The target is an OmpA family protein from Hymenobacter: MLQPLTVGTTLGLDKVRFEQGSARLLSSSYPALKKLLQLLTETPSLTIELRGHTDNVGSAEKNVQLSERRVATVKAYLVRHGIAATRITGQGLGGAEPRASNEREATRQLNRRVEFRVTGR

The starting binder is a nanobody, numbered sequentially along its chain: QVQLQESGGGLVQAGGSLRLSCAASGTIVSKVRPGWYRQAPGKEREFVATIFPTGITLYADSVKGRFTISRDNAKNTVYLQMNSLKPEDTAVYYCAVSIFGGGFETYWGQGTQVTVSS

Predicted structure:
Amino acid sequence: MLQPLTVGTTLGLDKVRFEQGSARLLSSSYPALKKLLQLLTETPSLTIELRGHTDNVGSAEKNVQLSERRVATVKAYLVRHGIAATRITGQGLGGAEPRASNEREATRQLNRRVEFRVTGR
Amino acid sequence: QVQLQESGGGLVQAGGSLRLSCAASGTIVSKVRPGWYRQAPGKEREFVATIFPTGITLYADSVKGRFTISRDNAKNTVYLQMNSLKPEDTAVYYCAVSIFGGGFETYWGQGTQVTVSS
């Protein structure tokens, strides 16, 4: 069942993963990226904001920069495969918006994520 | 042609306050990630504060509780309120914005000097 795609909806890209400390996509990310690409292709009016997140390990400002590069990498993939650049905005938040506790690795790993928010249909 | 103009720097006694301003053109400050950085003589430039489009703020540990970043969207201006100033806060302060286009790019102002006397 498709999730509602109303403006303001945030959907996780939990299978989109990167090499540690890097904006290089792991090869296991491409099936999820292809699904996002298909969604954008099949819904030409859809616009999104990509959001990158890290856990709280390391420098907070460097984590913002890392999450920004990761968002840029995902956008570059979509644009390279035909999505107009104007349909995709982005924000790298570093560790500023955790969704789970950073105290234990079991929950901290959930903060290392990319998601998108629907900004227009 | 993003342009950033800092103002509000100067000489101030330890314990005093200053407010820095960064007037932006060529971008909308509420849609980008503005921030403040500083560089003391002989040291590397260091992060001070940033504000996200959502309004969430992030501070360097050395200034947390003393400095406040904010923005006035109507004036397209970013502020840094600096309270309880110390001599070690002496530096050139730079406004910067991180803007997402083909990737993230950072644009810098020319800087404003803050000197805190003991």

All structures and effects described here are computed predictions, not measurements.

Q: With the starting design as the template, is the binder predicted to bind more or less avidly after Arg33→Tyr?

A: Far less avidly, the prediction suggests. The binder's Arg33, in CDR1, rests against the target's helical Val64 and forms a salt bridge with Glu68. Tyrosine cannot supply that positive charge, and the mutant has no reliable docked position from which to read new contacts.

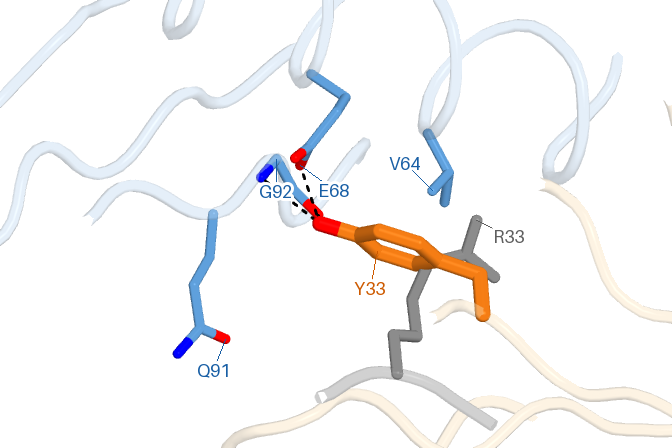
Arg33→Tyr near the target's Val64, Glu68, Gln91 and Gly92, with the old side chain gray, the new one orange and target residues blue. In every panel, a dashed line is a polar contact in that particular model; some don't hold up in repeat predictions, and the text doesn't count them.

Q: Is the Arg33→Asn mutant expected to bind worse?

A: Yes, much worse. Short, neutral asparagine only grazes the target's Val64, Glu68 and Gly92. The salt bridge disappears, as do hydrogen bonds from the binder's Tyr37 and Ser98 to the target's Glu61 and Glu68, respectively. Polarity alone appears insufficient.

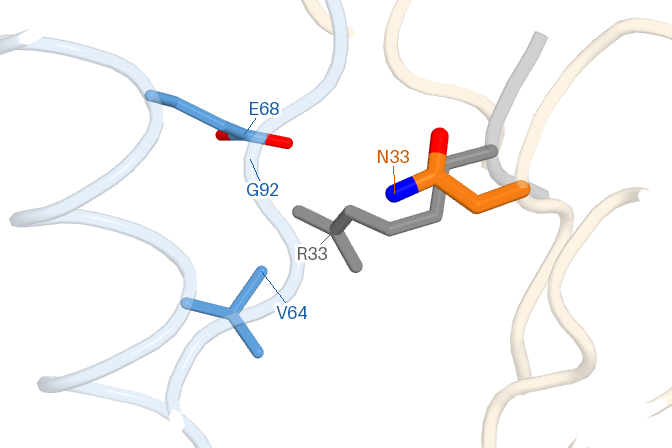
Arg33→Asn beside the target's Val64, Glu68 and Gly92.

Q: Is the Arg33→Lys mutant predicted to bind less well than the template?

A: Yes, weaker binding is predicted. Lysine keeps the salt bridge to the target's Glu68, but the packing on Val64 goes, along with the binder's Ser98 hydrogen bond. Retaining the charge probably limits the damage, while arginine's broad, flat guanidinium group may offer a fit that lysine cannot.

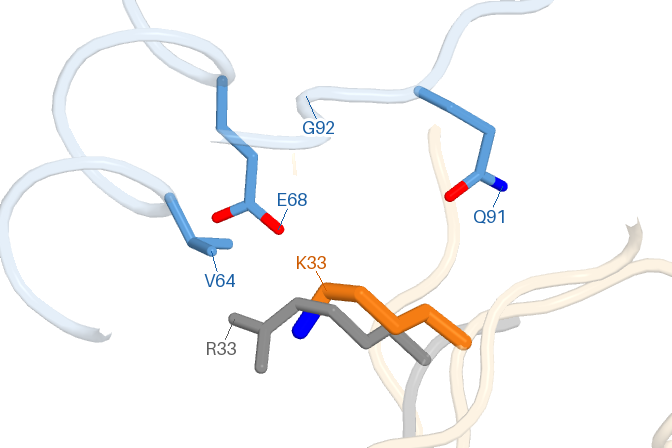
Arg33→Lys with the target's Val64, Glu68, Gln91 and Gly92.

Q: Is the prediction for Phe100→Gln better, worse or a tie?

A: Worse. The binder's Phe100, in CDR3, lies across the target's helical Val71, Ala72 and Lys75 and its strand residues Thr89 and Gly90. Glutamine merely brushes the last two, and the binder's Phe104 loses contact with the target's Gln91. A flexible amide seems a poor substitute for a ring on this largely nonpolar patch.

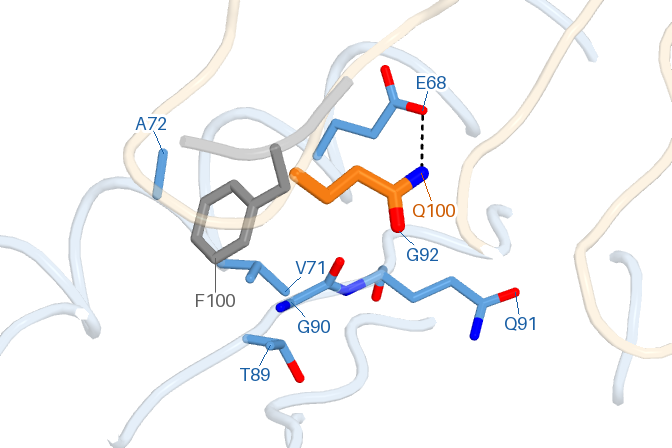
Phe100→Gln among target residues including Val71, Ala72, Thr89 and Gly90.

Q: Is Gly101→Asp likely to hurt the modelled interaction?

A: No, it probably stays the same. The backbone of the binder's Gly101, in CDR3, hydrogen-bonds to the target's Lys75, whereas aspartate makes no lasting contact despite its complementary charge. That bond appears dispensable, but the mutation brings no gain and is not kept.

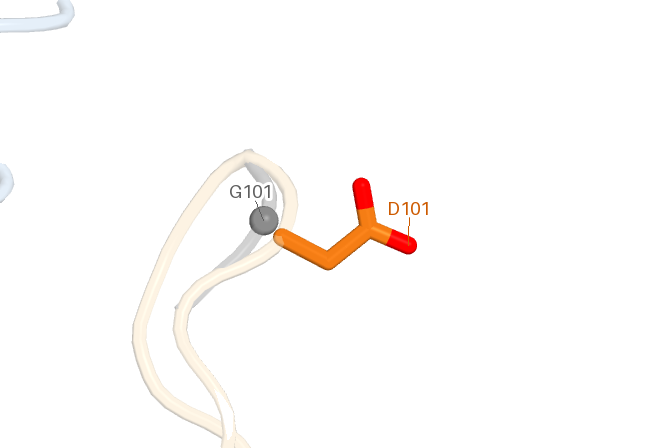
Gly101→Asp, with no target residue near enough to be drawn.

Q: After Pro34→Asn, does the computed complex hold together more or less avidly?

A: More avidly, it seems from the prediction. Neither proline nor asparagine at this CDR1 position touches the target consistently. Elsewhere, the binder's Leu58 shifts its packing from the target's helical Ala60 to Ala96 in a loop. Replacing a rigid proline next to Arg33 might let the binder settle differently, though the contacts do not establish a cause. This mutant becomes the template.

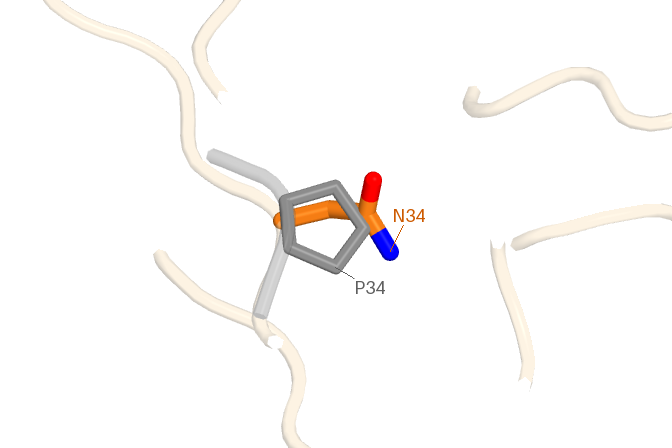
Pro34→Asn, with no target residue close enough to appear.

Q: Is the Thr54→Asn mutant predicted to bind worse?

A: No, about equally. The binder's Thr54, in CDR2, makes only glancing contact with the target's Arg51 and Gln91, while asparagine hydrogen-bonds to Glu97. A new bond need not be a net gain, perhaps because both partners must give up water to form it. The template keeps threonine.

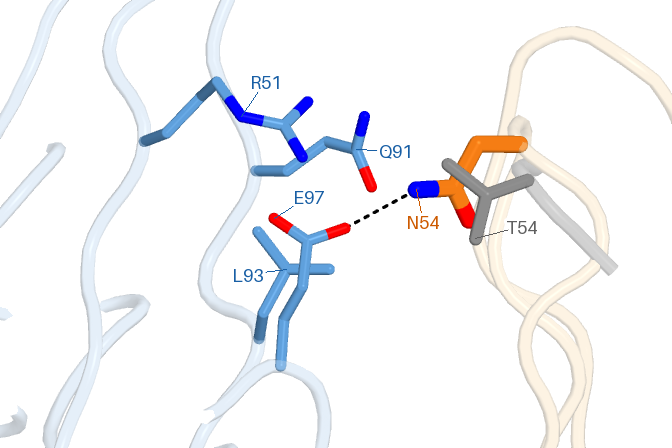
Thr54→Asn near the target's Arg51, Gln91, Leu93 and Glu97.

Q: Would one expect Gly102→Pro to weaken binding relative to the template?

A: No, comparable binding is expected. The binder's Gly102, in CDR3, has no persistent target contact. Proline skims the target's Ala72 and Lys75, and the binder's Phe104 gains packing on the target's Gly90. The loop seems to tolerate stiffening here without profiting from it, so glycine stays.

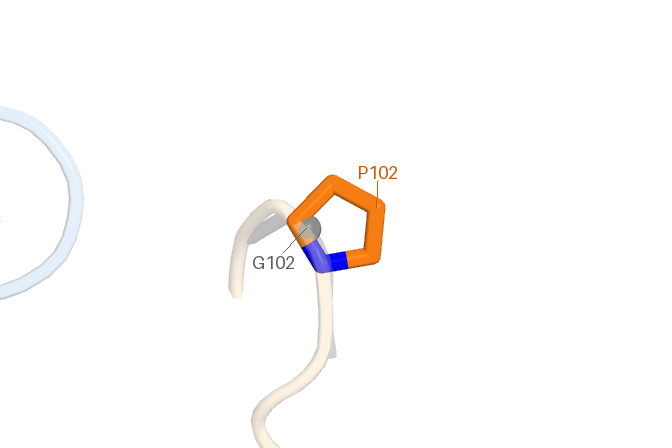
Gly102→Pro, with no target residue within drawing range.

Q: Which label fits the predicted binding of Arg33→Leu: better, worse or tie?

A: Worse, by a wide margin. Leucine could in principle pack on the target's Val64 as arginine does, but it offers nothing to the charged Glu68. No dependable binding arrangement emerges for this mutant, suggesting that hydrophobicity cannot replace the salt bridge.

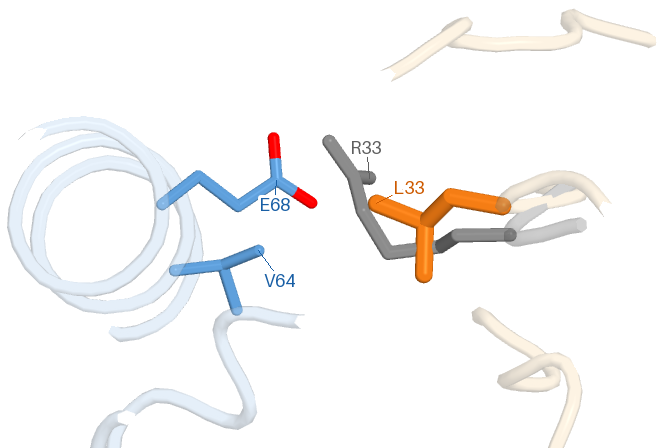
Arg33→Leu beside the target's Val64 and Glu68.

Q: Could you say whether Gly102→Asp is likely to harm the predicted interaction?

A: No, it is probably unchanged. Where glycine makes no steady contact, aspartate just brushes the target's Ala72. Since both proline and an acid are tolerated, this binder position seems peripheral. The template stays as it is.

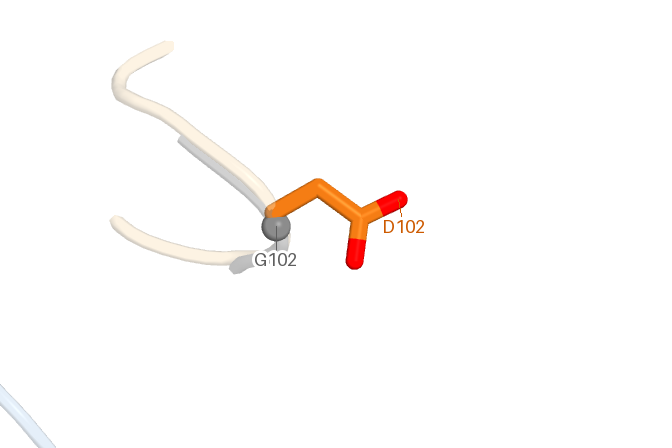
Gly102→Asp, with no target residue near enough to be shown.

Q: After Phe104→Pro, should we expect more or less avid binding?

A: Much less avid, as modelled. The binder's Phe104, in CDR3, packs on the target's Glu68, Val71 and Gln91, spanning helix and strand. Proline retains only the Glu68 contact, and the binder's Ser98 loses its hydrogen bond to that residue. Both the missing aromatic surface and a constrained backbone could contribute.

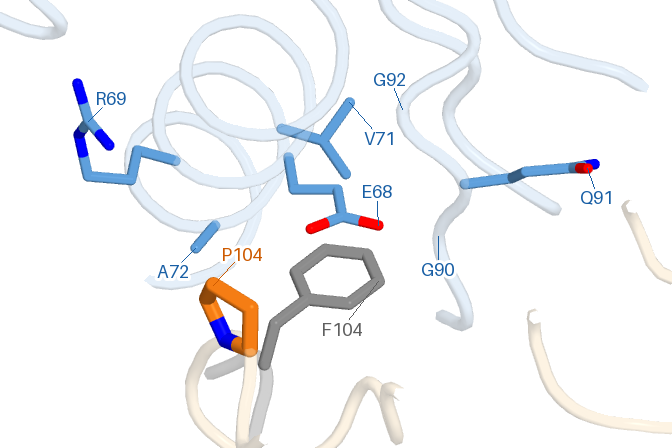
Phe104→Pro among target residues including Glu68, Val71 and Gln91.

Q: Is the Arg33→His mutant going to bind worse in the prediction?

A: Yes, far worse. Histidine hydrogen-bonds to the target's Glu68, but the salt bridge, the packing on Val64 and the binder's Ser98 hydrogen bond are all gone. Histidine is shorter and usually neutral, which supports the inference that this position needs both reach and charge.

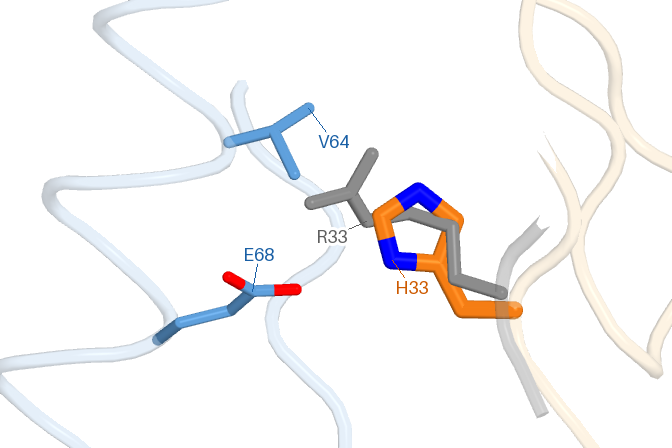
Arg33→His next to the target's Val64 and Glu68.

Q: Would one predict poorer binding from Ile56→Tyr than from the template?

A: Yes, much weaker binding is predicted. The binder's Ile56, in CDR2, packs against Glu97 in a target loop, while tyrosine rests on Ala96 instead. The large ring may fit poorly beside the glutamate, although this small change in contacts does not fully explain so large a drop.

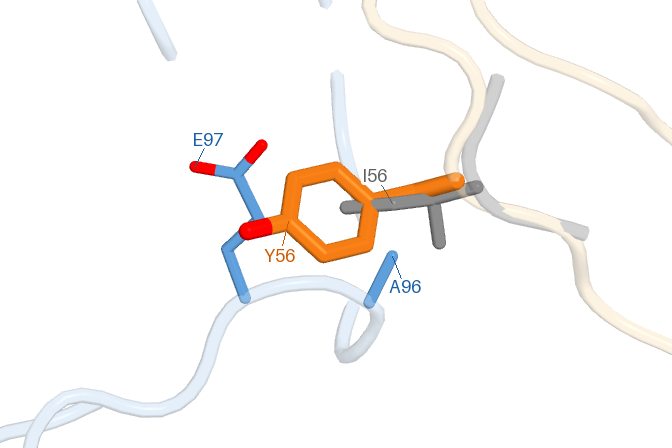
Ile56→Tyr by the target's Ala96 and Glu97.

Q: How would you tag the expected binding of Leu58→Phe: better, worse or tie?

A: Worse. In the template, the binder's Leu58, in CDR2, packs on the target's Ala96. Phenylalanine keeps that contact and adds Val64 and Gly95, so the contacts alone do not account for the result. Possibly the rigid ring touches more surface at the cost of a less comfortable fit.

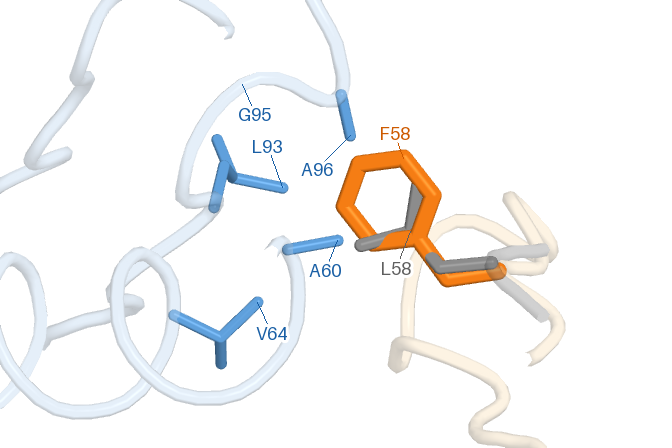
Leu58→Phe with the target's Ala60, Val64, Leu93, Gly95 and Ala96.

Q: Could you tell me whether Ile56→Ser is likely to hurt the computed interaction?

A: No, it should actually help. Serine keeps isoleucine's packing on the target's Glu97 and adds a hydrogen bond to it. The binder's Thr54 now also packs on and hydrogen-bonds to Glu97, while its Tyr37 loses the hydrogen bond to the target's Glu61. A small hydroxyl-bearing side chain plausibly suits the carboxylate and leaves room for a second donor, as bulky tyrosine may not. This mutant becomes the template.

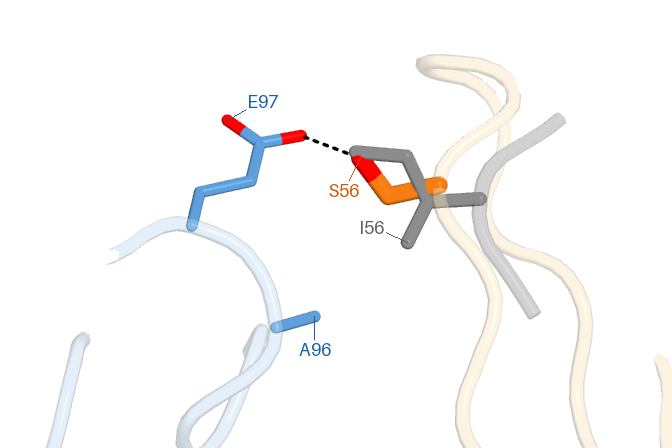
Ile56→Ser by the target's Ala96 and Glu97.

Q: After Phe100→Arg, is binding predicted to be more or less avid?

A: Far less avid, according to the prediction. Of the patch that phenylalanine covers, arginine only grazes the target's Gly90. The binder also loses Ser98's hydrogen bond to Glu68, Gly101's backbone bond to Lys75 and Phe104's packing on Val71, although Tyr37 regains its bond to Glu61. As with glutamine, a polar side chain seems unable to anchor CDR3, and a positive charge near the target's Lys75 may add to the cost.

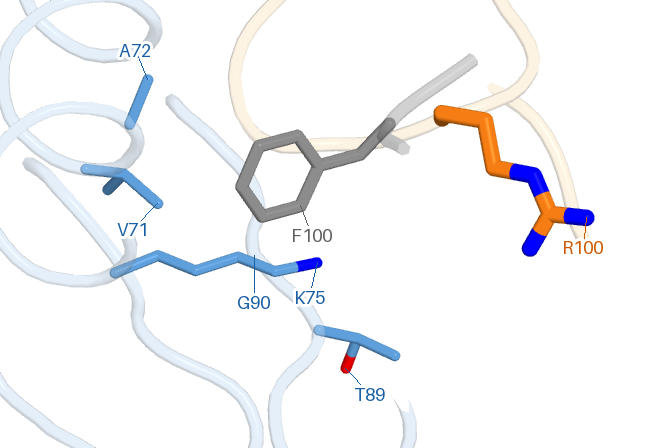
Phe100→Arg with the target's Val71, Ala72, Lys75, Thr89 and Gly90.

The best design overall carries Pro34→Asn + Ile56→Ser, has a confidently modelled interface and is predicted to bind far better than the start: QVQLQESGGGLVQAGGSLRLSCAASGTIVSKVRNGWYRQAPGKEREFVATIFPTGSTLYADSVKGRFTISRDNAKNTVYLQMNSLKPEDTAVYYCAVSIFGGGFETYWGQGTQVTVSS

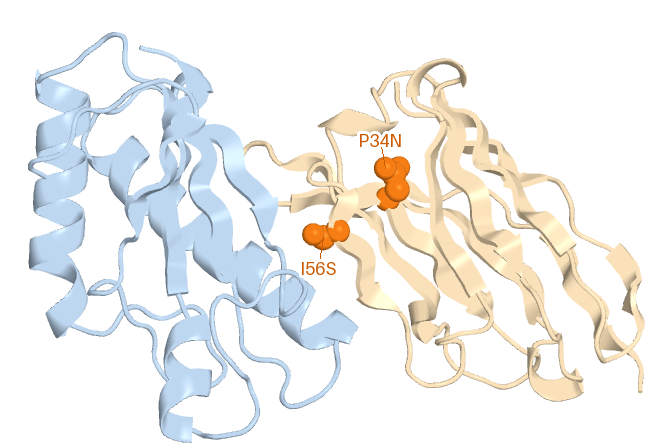
The whole final complex, with the target pale blue, the binder pale orange and the side chains at Asn34 and Ser56 as orange spheres.

For this target, the predictions favor arginine at binder position 33, pairing with the target's Glu68 and packing on Val64. Lysine is a weaker substitute, and every neutral replacement tried costs much more. They also favor phenylalanine at binder positions 100 and 104, covering the helix and strand surface around the target's Val71. The target's Glu97 appears best served by small hydrogen-bond donors, the binder's Thr54 and Ser56, and its Ala96 by leucine at binder position 58. Asparagine is preferred to proline at binder position 34, apparently for indirect reasons.

The binder's Tyr37 and Phe47 rest on the target's Glu61, Phe52 on Val64, Leu93 and Ala96, and Pro53 on Gln91, while Ser98 hydrogen-bonds to Glu68. None of these is mutated, so their preferences remain untested. Binder positions 101 and 102 tolerate the changes tried without benefit. The predictions argue against polar or charged side chains at 100, proline at 104 and aromatic bulk at 56 or 58, even where a larger side chain touches more of the target.